# Exploring a nanobody interface with an HTH hxlR-type domain-containing protein

The target, an HTH hxlR-type domain-containing protein: MAEQLVNIHDLVGRCPFATSQKLLAGKWSLLIMHELSEGPVRFRELERRLHPITQATLTRALRQMEDDGLVHREVYGTIPPKVEYSLTEVGAGFKTVLASLEQWGNQYIDYMKAAGRI

The starting binder, a nanobody (VHH): EVQLVESGGGLVQTGGSLRLSCTASGSISSLLYMGWYRQVPGTQYELVAGILNDGRTGYEDSVKGRFTISRDNAKNTLYLQMNSLKPEDTGMYYCAGMYKSEPNLSWGQGTQVTVSS

The predicted pose of the binder on its target:
Amino acid sequence: MAEQLVNIHDLVGRCPFATSQKLLAGKWSLLIMHELSEGPVRFRELERRLHPITQATLTRALRQMEDDGLVHREVYGTIPPKVEYSLTEVGAGFKTVLASLEQWGNQYIDYMKAAGRI
Amino acid sequence: EVQLVESGGGLVQTGGSLRLSCTASGSISSLLYMGWYRQVPGTQYELVAGILNDGRTGYEDSVKGRFTISRDNAKNTLYLQMNSLKPEDTGMYYCAGMYKSEPNLSWGQGTQVTVSS
């Protein structure tokens, strides 16, 4: 019975909630997914939209999301080069989750207003 | 991020030549792109010349035929050969570079080029 204990982190790739929890653990992950939901965005525009995110933090977050297969980084070999970020096909599947989060988030904001917290 | 240091600026007469150098803290062979930019006081930065890691180059129309960008990977140095200089070439010249893995350009501190009539 004691040898039946499973480290929750070992469930990544087996449990959808453990997997989603890992993918969304970053402070900025959800907001980055939202900003990319309507099409490709340049790095400096993402940085501006997500102020006060630092360039270093945004770079690390985007690299992780690229490694997770959620974000595509496209480099155009023009002079000077242009770098754009977009959602992959897998990442774009998150749009239905974003819609649900928006609906629930609006309900929670209403609660905050009613409770005098904002 | 790569650190870049420019040198070779100075005062030169119209028709003269200068060669700007830019050294890098890391290997320039790893950079996707390097370029030279300039700013005349009170104006926006403009691309003067750029070079990609595959050797393709691009030049602003006003410098074509007069300026040549090149890089020497062994010396870890980017060059801008500026010939037939004109007073309108006066400005602060900046080296810039970008790794393929980076989202933005890294910039040097600049070197002043002044072309007297």
């Amino acid at each position: 019975m004691a040898e039946q204990l499973v480290n929750i982190h070992d469930l990544v790739g087996r449990c959808p909630f453990a997997t989603s929890q890992k993918l969304l653990a970053g402070k900025w992950s959800l907001l980055i997914m939202h900003e990319l939901s309507e099409g490709p965005v340049r790095f400096r525009e993402l940085e501006r939209r997500l102020h006060p995110i630092t360039q270093a933090t945004l770079t690390r977050a985007l690299r992780q999301m690229e490694d997770d297969g959620l974000v595509h980084r496209e480099v155009y070999g023009t002079i000077p080069p242009k770098v754009e970020y977009s959602l992959t096909e897998v990442g774009a599947g998150f749009k239905t989750v974003l819609a649900s989060l928006e609906q629930w988030g609006n309900q929670y904001i209403d609660y905050m207003k009613a409770a005098g917290r904002i | 991020e790569v650190q870049l240091v420019e040198s070779g600026g100075g005062l030169v007469q119209t028709g003269g030549s200068l060669r700007l150098s830019c050294t890098a803290s890391g290997s320039i062979s790893s950079l996707l792109y390097m370029g030279w930019y300039r700013q005349v006081p009170g104006t926006q930065y403009e691309l003067v010349a750029g070079i990609l890691n595959d050797g393709r180059t691009g030049y602003e129309d006003s410098v074509k035929g007069r300026f040549t960008i090149s890089r020497d990977n062994a010396k870890n140095t980017l060059y801008l050969q500026m010939n037939s200089l004109k007073p309108e070439d006066t400005g602060m010249y900046y080296c810039a570079g970008m790794y393929k893995s980076e989202p933005n350009l890294s910039w040097g501190q600049g070197t002043q080029v002044t072309v007297s009539s």

The site has two parts. A target loop from G77 to P81 offers the nonpolar side chains of I79, P80 and P81, mainly to the binder's CDR1 and CDR2 loops and framework residue L47. Nearby, target helices carry F43, Q55, T59 and R63, and strands carry R73 and V75. This more polar surface faces the binder's CDR3.

Numbering runs sequentially along each chain and follows no antibody scheme. Every swap is in the binder, and each trial is built on and compared with the best design so far. All structures and binding effects here are predicted by computation, and none is measured.

## Trial 1

What happens with M to V at position 98 and S to R at position 101? In CDR3, M98 rests against target P81, and the backbone of S101 hydrogen-bonds to target R63.

The predicted effect is strongly negative, and the starting design stays. The variant cannot be placed reliably on the target. Valine may be too short to reach the proline, or the new arginine may be repelled by the target's arginines.

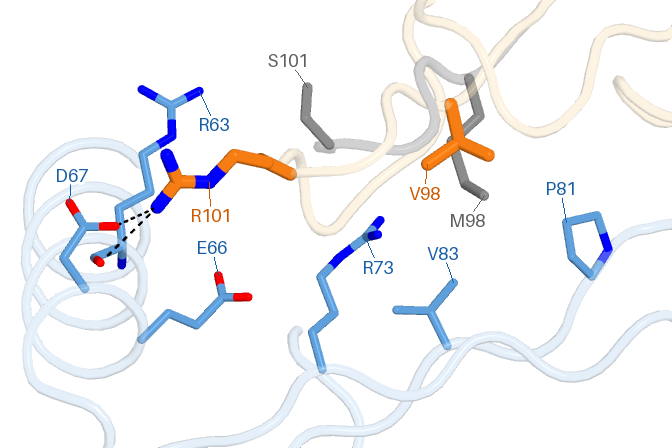
M to V at position 98 and S to R at position 101 near target R63, R73 and P81, with old side chains gray, new ones orange and target residues blue. In every panel, a dashed line is a polar contact in that particular model; only those that persist from model to model count as bonds in the text.

## Trial 2

How does the binder respond to Y to W at position 33 and L to G at position 52? Y33 in CDR1 lies against target I79, P80 and P81, while L52 in CDR2 meets target I79.

The pair has a large negative predicted effect and is dropped. No dependable complex emerges. Glycine removes a nonpolar side chain and tryptophan needs extra room, so either could spoil the fit around the loop.

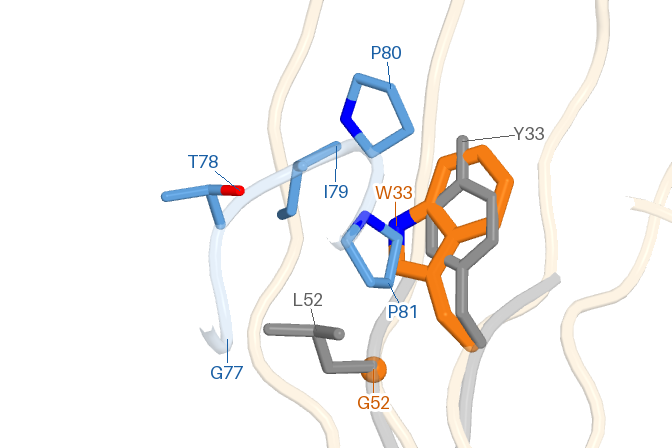
Y to W at position 33 and L to G at position 52, overlaid on the earlier pose beside target G77 to P81.

## Trial 3

What follows from Y to F at position 33 and P to F at position 103? Y33 touches target I79, P80 and P81, and P103 in CDR3 touches target F43.

The prediction is sharply negative, so neither swap is kept. With the binding position uncertain, contacts offer no explanation. The missing tyrosine hydroxyl could matter, as could a bulky ring in place of compact proline.

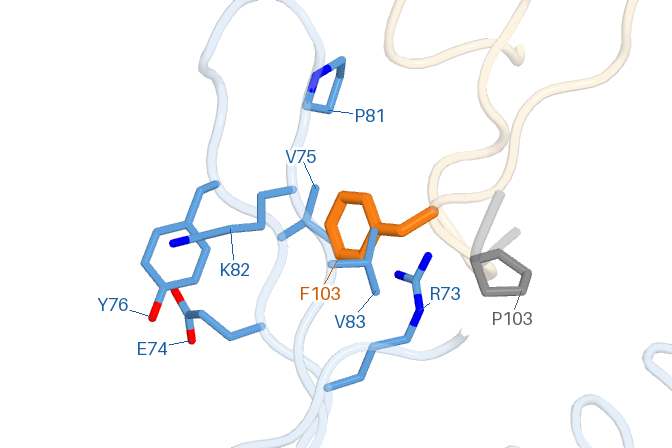
P to F at position 103, overlaid on the earlier pose near target R73, V75, P81 and V83.

## Trial 4

What do Y to R at position 33 and L to W at position 52 do? Both original residues contact target I79, and Y33 also covers target P80 and P81.

Their predicted effect is strongly negative, leaving the starting design in place. There is no trustworthy arrangement to inspect. A charge may suit this nonpolar patch poorly, and tryptophan may crowd it.

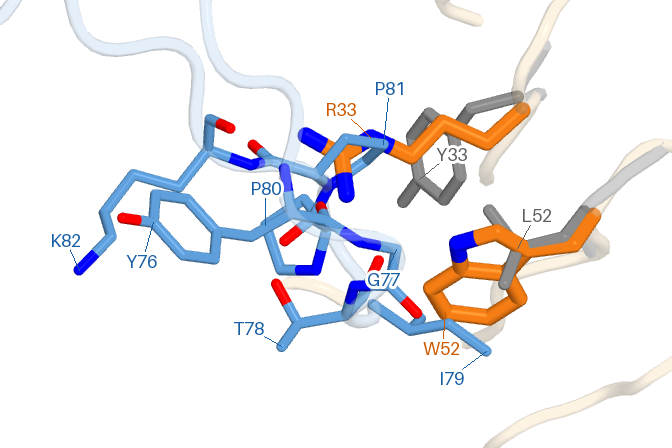
Y to R at position 33 and L to W at position 52, overlaid on the earlier pose beside target Y76 to K82.

## Trial 5

How do L to F at position 32 and E to D at position 102 fare? L32 in CDR1 sits against target P81, and E102 in CDR3 makes a backbone hydrogen bond to target R73.

The predicted effect is positive, and both swaps enter the best design so far. F32 reaches target V75 and G77 as well as P81, whereas D102 only grazes target T59 and R63. Elsewhere, binder K100 gains contact with target V75, binder P103 meets target V83, and binder N104 hydrogen-bonds to target T59. Binder Y33 loses its contact with target I79.

The broader aromatic ring plausibly fills space between loop and strand. However, the shorter aspartate may help CDR3 resettle, so the credit cannot be assigned.

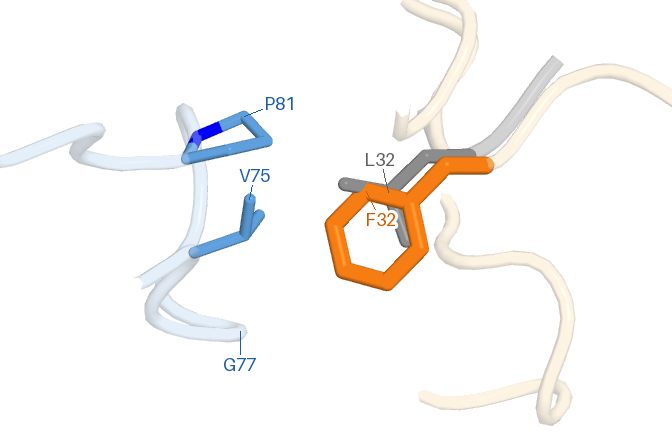
L to F at position 32, with target V75, G77 and P81.

## Trial 6

What does S to E at position 101 change? In the best design so far, S101 makes only faint contact with target R63 and R73.

The predicted effect is about neutral, and serine stays. E101 hydrogen-bonds to target R63 through its backbone, but no salt bridge appears. That bond needs no acidic side chain, which may explain why the added charge makes little difference.

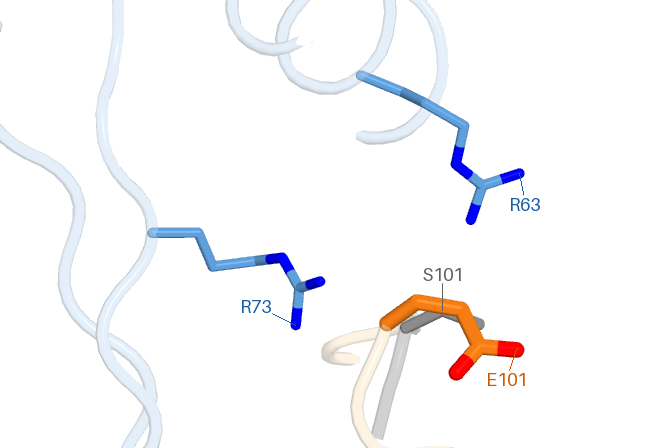
S to E at position 101, with target R63 and R73.

## Trial 7

What comes of D to W at position 102 and N to F at position 104? D102 brushes target T59 and R63. N104, also in CDR3, lies against target F43 and Q55 and hydrogen-bonds to T59.

Together they have a negative predicted effect and are set aside. W102 settles against target T59 and R63, but F104 keeps only target F43, and binder P103 loses target V83. The added bulk apparently fails to repay the lost hydrogen bond and packing.

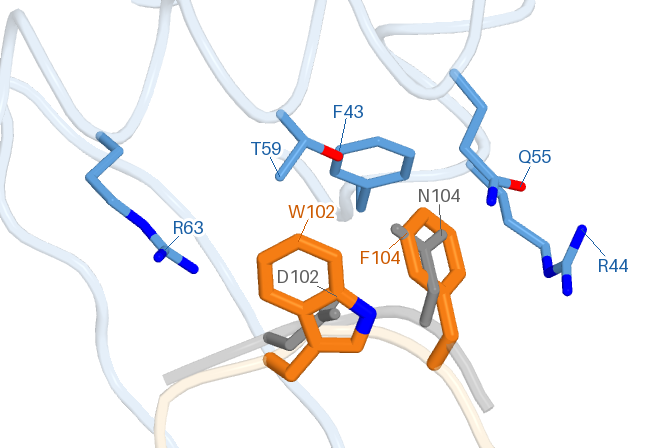
D to W at position 102 and N to F at position 104, with target F43, Q55, T59 and R63.

## Trial 8

What is the effect of Y to V at position 33 with G to R at position 58? Y33 now rests on target P80 and P81, while G58 in CDR2 just reaches target I79.

It is predicted to be strongly negative, and both swaps are discarded. No reliable binding mode is found. Valine may cover the prolines less well than a flat ring, and arginine may be hard to accommodate beside the isoleucine.

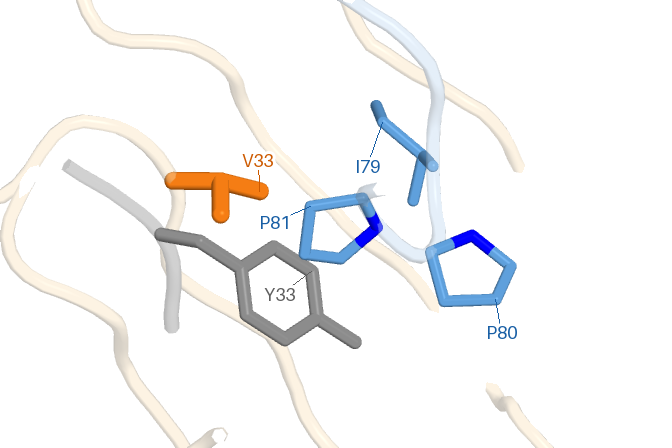
Y to V at position 33, with target I79, P80 and P81.

## Trial 9

Where do Y to R at position 33 and M to A at position 98 lead? Both original side chains meet target P81, and Y33 also meets target P80.

A large negative effect is predicted, so the best design so far stands. The modelled complex is too uncertain to read. Changing two partners of target P81 at once may strip away much of its nonpolar cover.

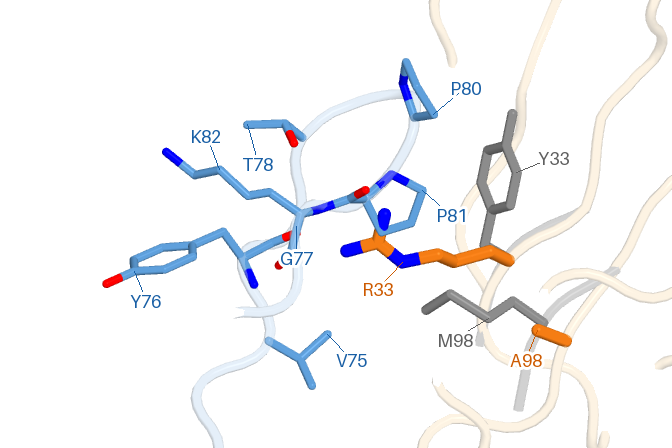
Y to R at position 33 and M to A at position 98, overlaid on the earlier pose near target V75, P80 and P81.

## Trial 10

What about Y to T at position 33 and T to S at position 57? Y33 contacts target P80 and P81, and T57 in CDR2 skims target I79.

The prediction is heavily negative, and neither swap carries forward. The binder finds no convincing placement. Losing the aromatic ring seems a likelier cause than losing a peripheral methyl group, although this trial does not separate them.

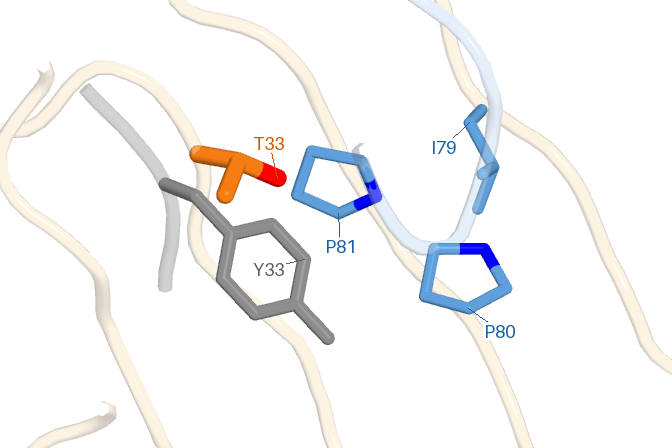
Y to T at position 33, with target I79, P80 and P81.

## Trial 11

How do K to L at position 100 and N to Q at position 104 affect CDR3? K100 touches target V75 and makes a backbone hydrogen bond to target R73. N104 contacts target F43 and Q55 and hydrogen-bonds to T59.

The predicted effect is negative, so both original residues remain. L100 preserves the lysine's contacts, and Q104 keeps target Q55 and T59 but loses F43. The longer amide may fit less snugly, though a cost from replacing lysine is also possible.

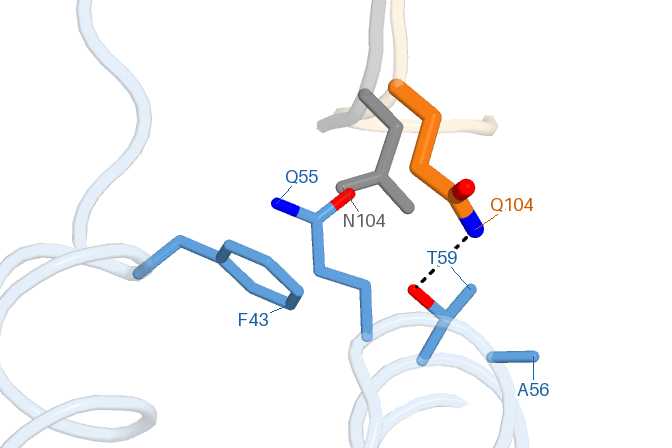
N to Q at position 104, with target F43, Q55, A56 and T59.

## Trial 12

What does G to Y at position 50 do alone? G50 in CDR2 lies just within reach of target I79.

This single swap has a strongly negative predicted effect and is dropped. No credible bound structure results. Glycine probably leaves room for the target loop or neighboring binder side chains, and a tyrosine ring would intrude on that space.

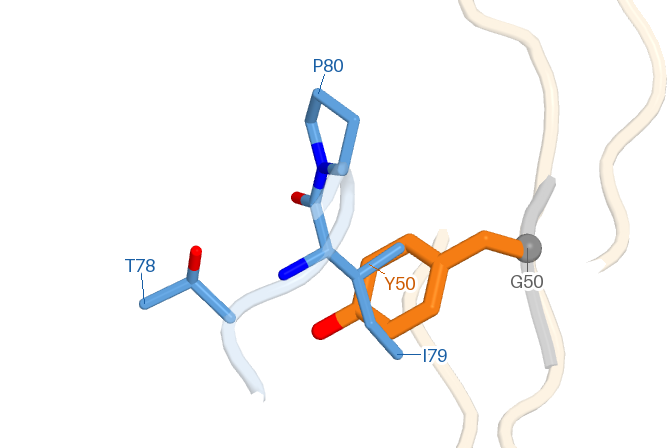
G to Y at position 50, overlaid on the earlier pose beside target T78, I79 and P80.

## Trial 13

What results from R to P at position 56 and G to L at position 58? R56 in CDR2 hydrogen-bonds to the backbone of target G77, and G58 lightly contacts target I79.

The prediction comes out negative, and the pair is not kept. L58 now presses against target I79, but P56 only grazes that residue, and the hydrogen bond is gone. Proline cannot donate such a bond and may also distort CDR2, costs that could outweigh the new packing.

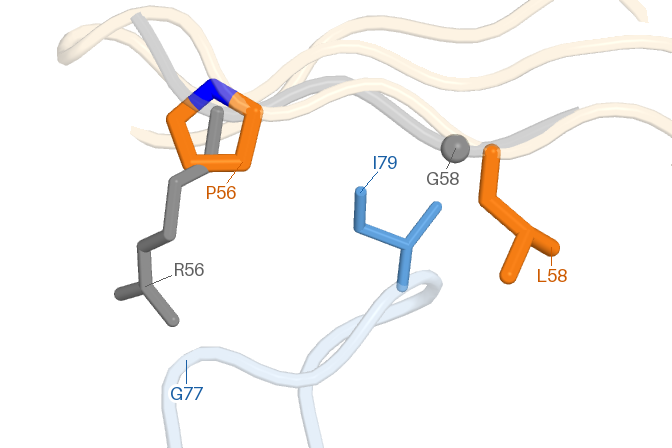
R to P at position 56 and G to L at position 58, with target G77 and I79.

## Trial 14

How does CDR2 take G to P at position 50 and L to V at position 52? G50 brushes target I79, while L52 lies against target G77 and I79.

The computed effect is negative and large, leaving the best design so far unchanged. The binder's placement is unresolved. Proline may strain the backbone or occupy space that glycine leaves free, and valine may fall short of the loop.

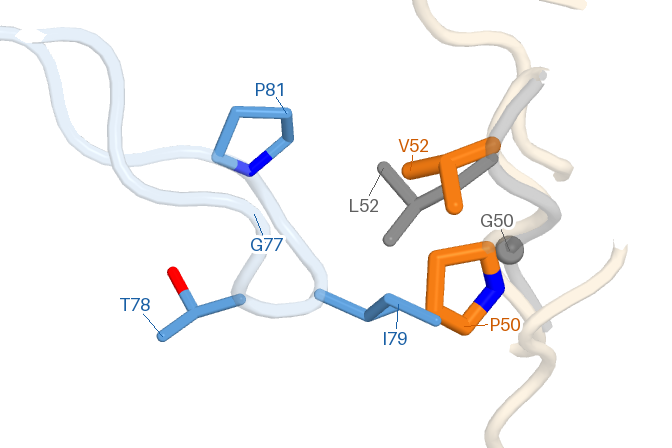
G to P at position 50 and L to V at position 52, overlaid on the earlier pose near target G77, I79 and P81.

## Trial 15

What happens with Y to W at position 33 and L to M at position 52? Y33 covers target P80 and P81, and L52 covers target G77 and I79.

The predicted effect is strongly negative, and both swaps are set aside. No firm pose is available to explain it. Since one residue stays aromatic and the other nonpolar, exact shape may matter at one or both positions.

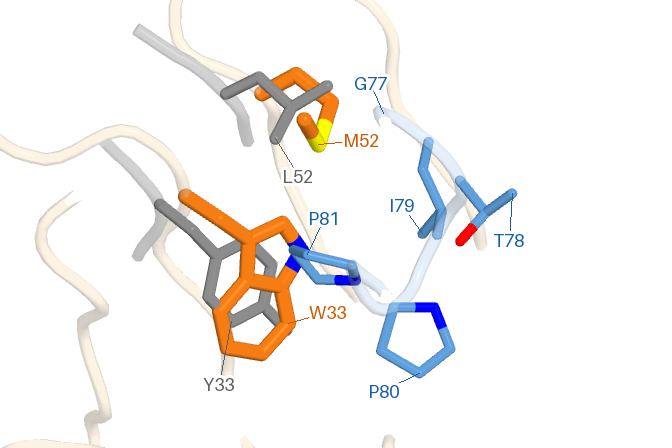
Y to W at position 33 and L to M at position 52, with target G77 to P81.

## Trial 16

What follows from P to D at position 103? This CDR3 proline sits against target F43 and V83.

The swap has a positive predicted effect and joins the best design so far. D103 rests against target F43 and Y85, hydrogen-bonds to T59 and Y85, and forms a salt bridge with R73. The backbones of binder S101 and D102 gain hydrogen bonds to target R73, while binder N104 shifts its hydrogen bond from target T59 to Q55.

A short carboxylate seems well placed to pair with an arginine and two hydroxyl groups, which proline's side chain cannot do. Releasing the proline's constraint may also help the neighboring backbone adjust.

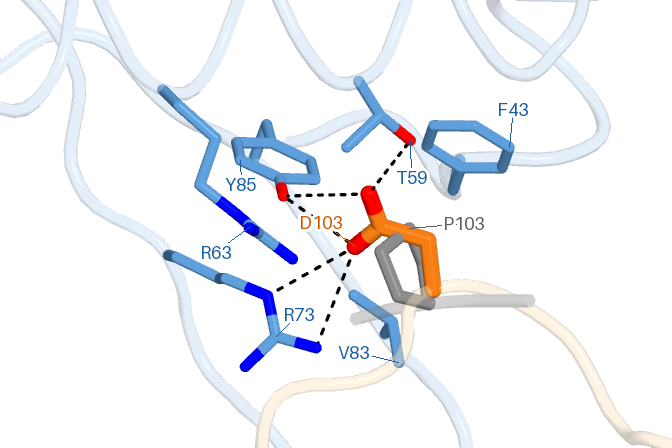
P to D at position 103, with target F43, T59, R73, V83 and Y85.

## Trial 17

How do F to W at position 32 and L to T at position 52 fare? F32 spans target V75, G77 and P81, and L52 meets target G77 and I79.

A strongly negative effect is predicted, so neither is adopted. The complex cannot be modelled with confidence. Tryptophan may overfill the space that phenylalanine occupies, or the smaller, polar threonine may be a poor partner for isoleucine.

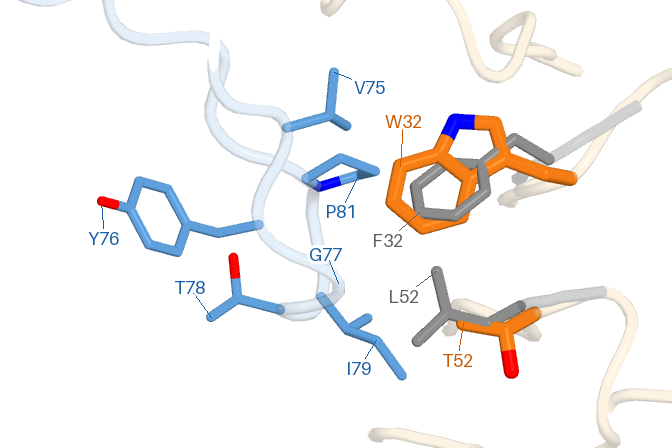
F to W at position 32 and L to T at position 52, overlaid on the earlier pose near target V75, G77, I79 and P81.

## Trial 18

What do D to T at position 103 and N to L at position 104 change? D103 touches target F43 and Y85, hydrogen-bonds to T59 and Y85, and pairs with the charge of R73. N104 touches target F43 and hydrogen-bonds to Q55.

Their predicted effect is negative, and both are dropped. T103 keeps the target F43 contact and the Y85 hydrogen bond, but loses the salt bridge, the T59 bond and the Y85 packing. L104 meets target F43 and Q55 without a hydrogen bond. The thinner polar network is the likely cause.

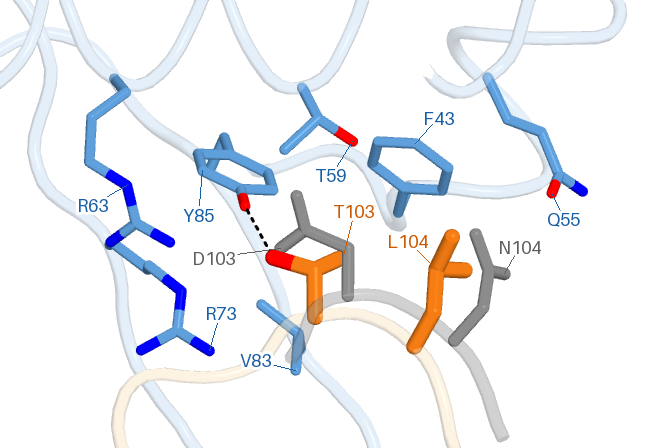
D to T at position 103 and N to L at position 104, with target F43, Q55, T59, R73 and Y85.

## The final design

The best design overall: EVQLVESGGGLVQTGGSLRLSCTASGSISSLFYMGWYRQVPGTQYELVAGILNDGRTGYEDSVKGRFTISRDNAKNTLYLQMNSLKPEDTGMYYCAGMYKSDDNLSWGQGTQVTVSS

It carries L to F at position 32 and E to D at position 102 from trial 5, plus P to D at position 103 from trial 16. Relative to the start, the predicted effect is strongly positive, and the interface is modelled with confidence.

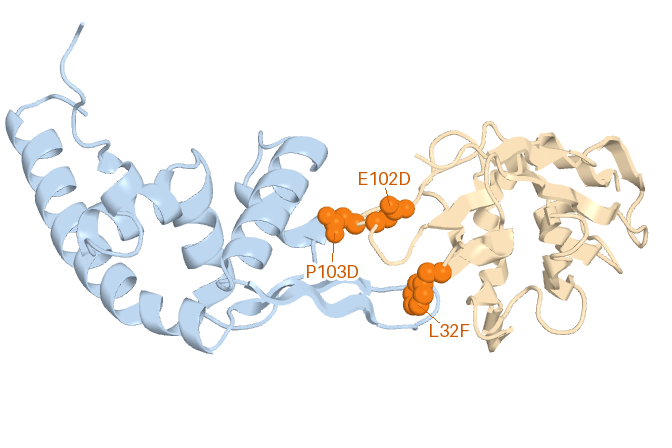
The whole final complex, with the target pale blue, the binder pale orange and side chains that differ from the start as orange spheres.

## What this target wants from a binder

Around the target's G77 to P81 loop, the predictions favor a closely fitted, largely nonpolar surface. Binder F32, Y33 and M98 surround target P81, binder L47 and L52 meet target I79, and binder R56 donates a hydrogen bond to the loop's backbone. Glycine is favored at position 50, where tyrosine alone has a large predicted cost.

On the polar side, the clearest preference is for aspartate at position 103, within reach of target R73, T59 and Y85. Asparagine appears to suit position 104 by combining packing with a hydrogen bond. Binder positions 100 to 102 hold the target's arginines through their backbone, and an extra acid at 101 brings no clear gain, so charge seems to need precise placement.

The predictions argue against replacing Y33, L52 or M98. Every variant that does so fares much worse, although each also carries a second swap. They likewise discourage bulk at position 50, and trading the hydrogen bonds at positions 56, 103 and 104 for more nonpolar contact.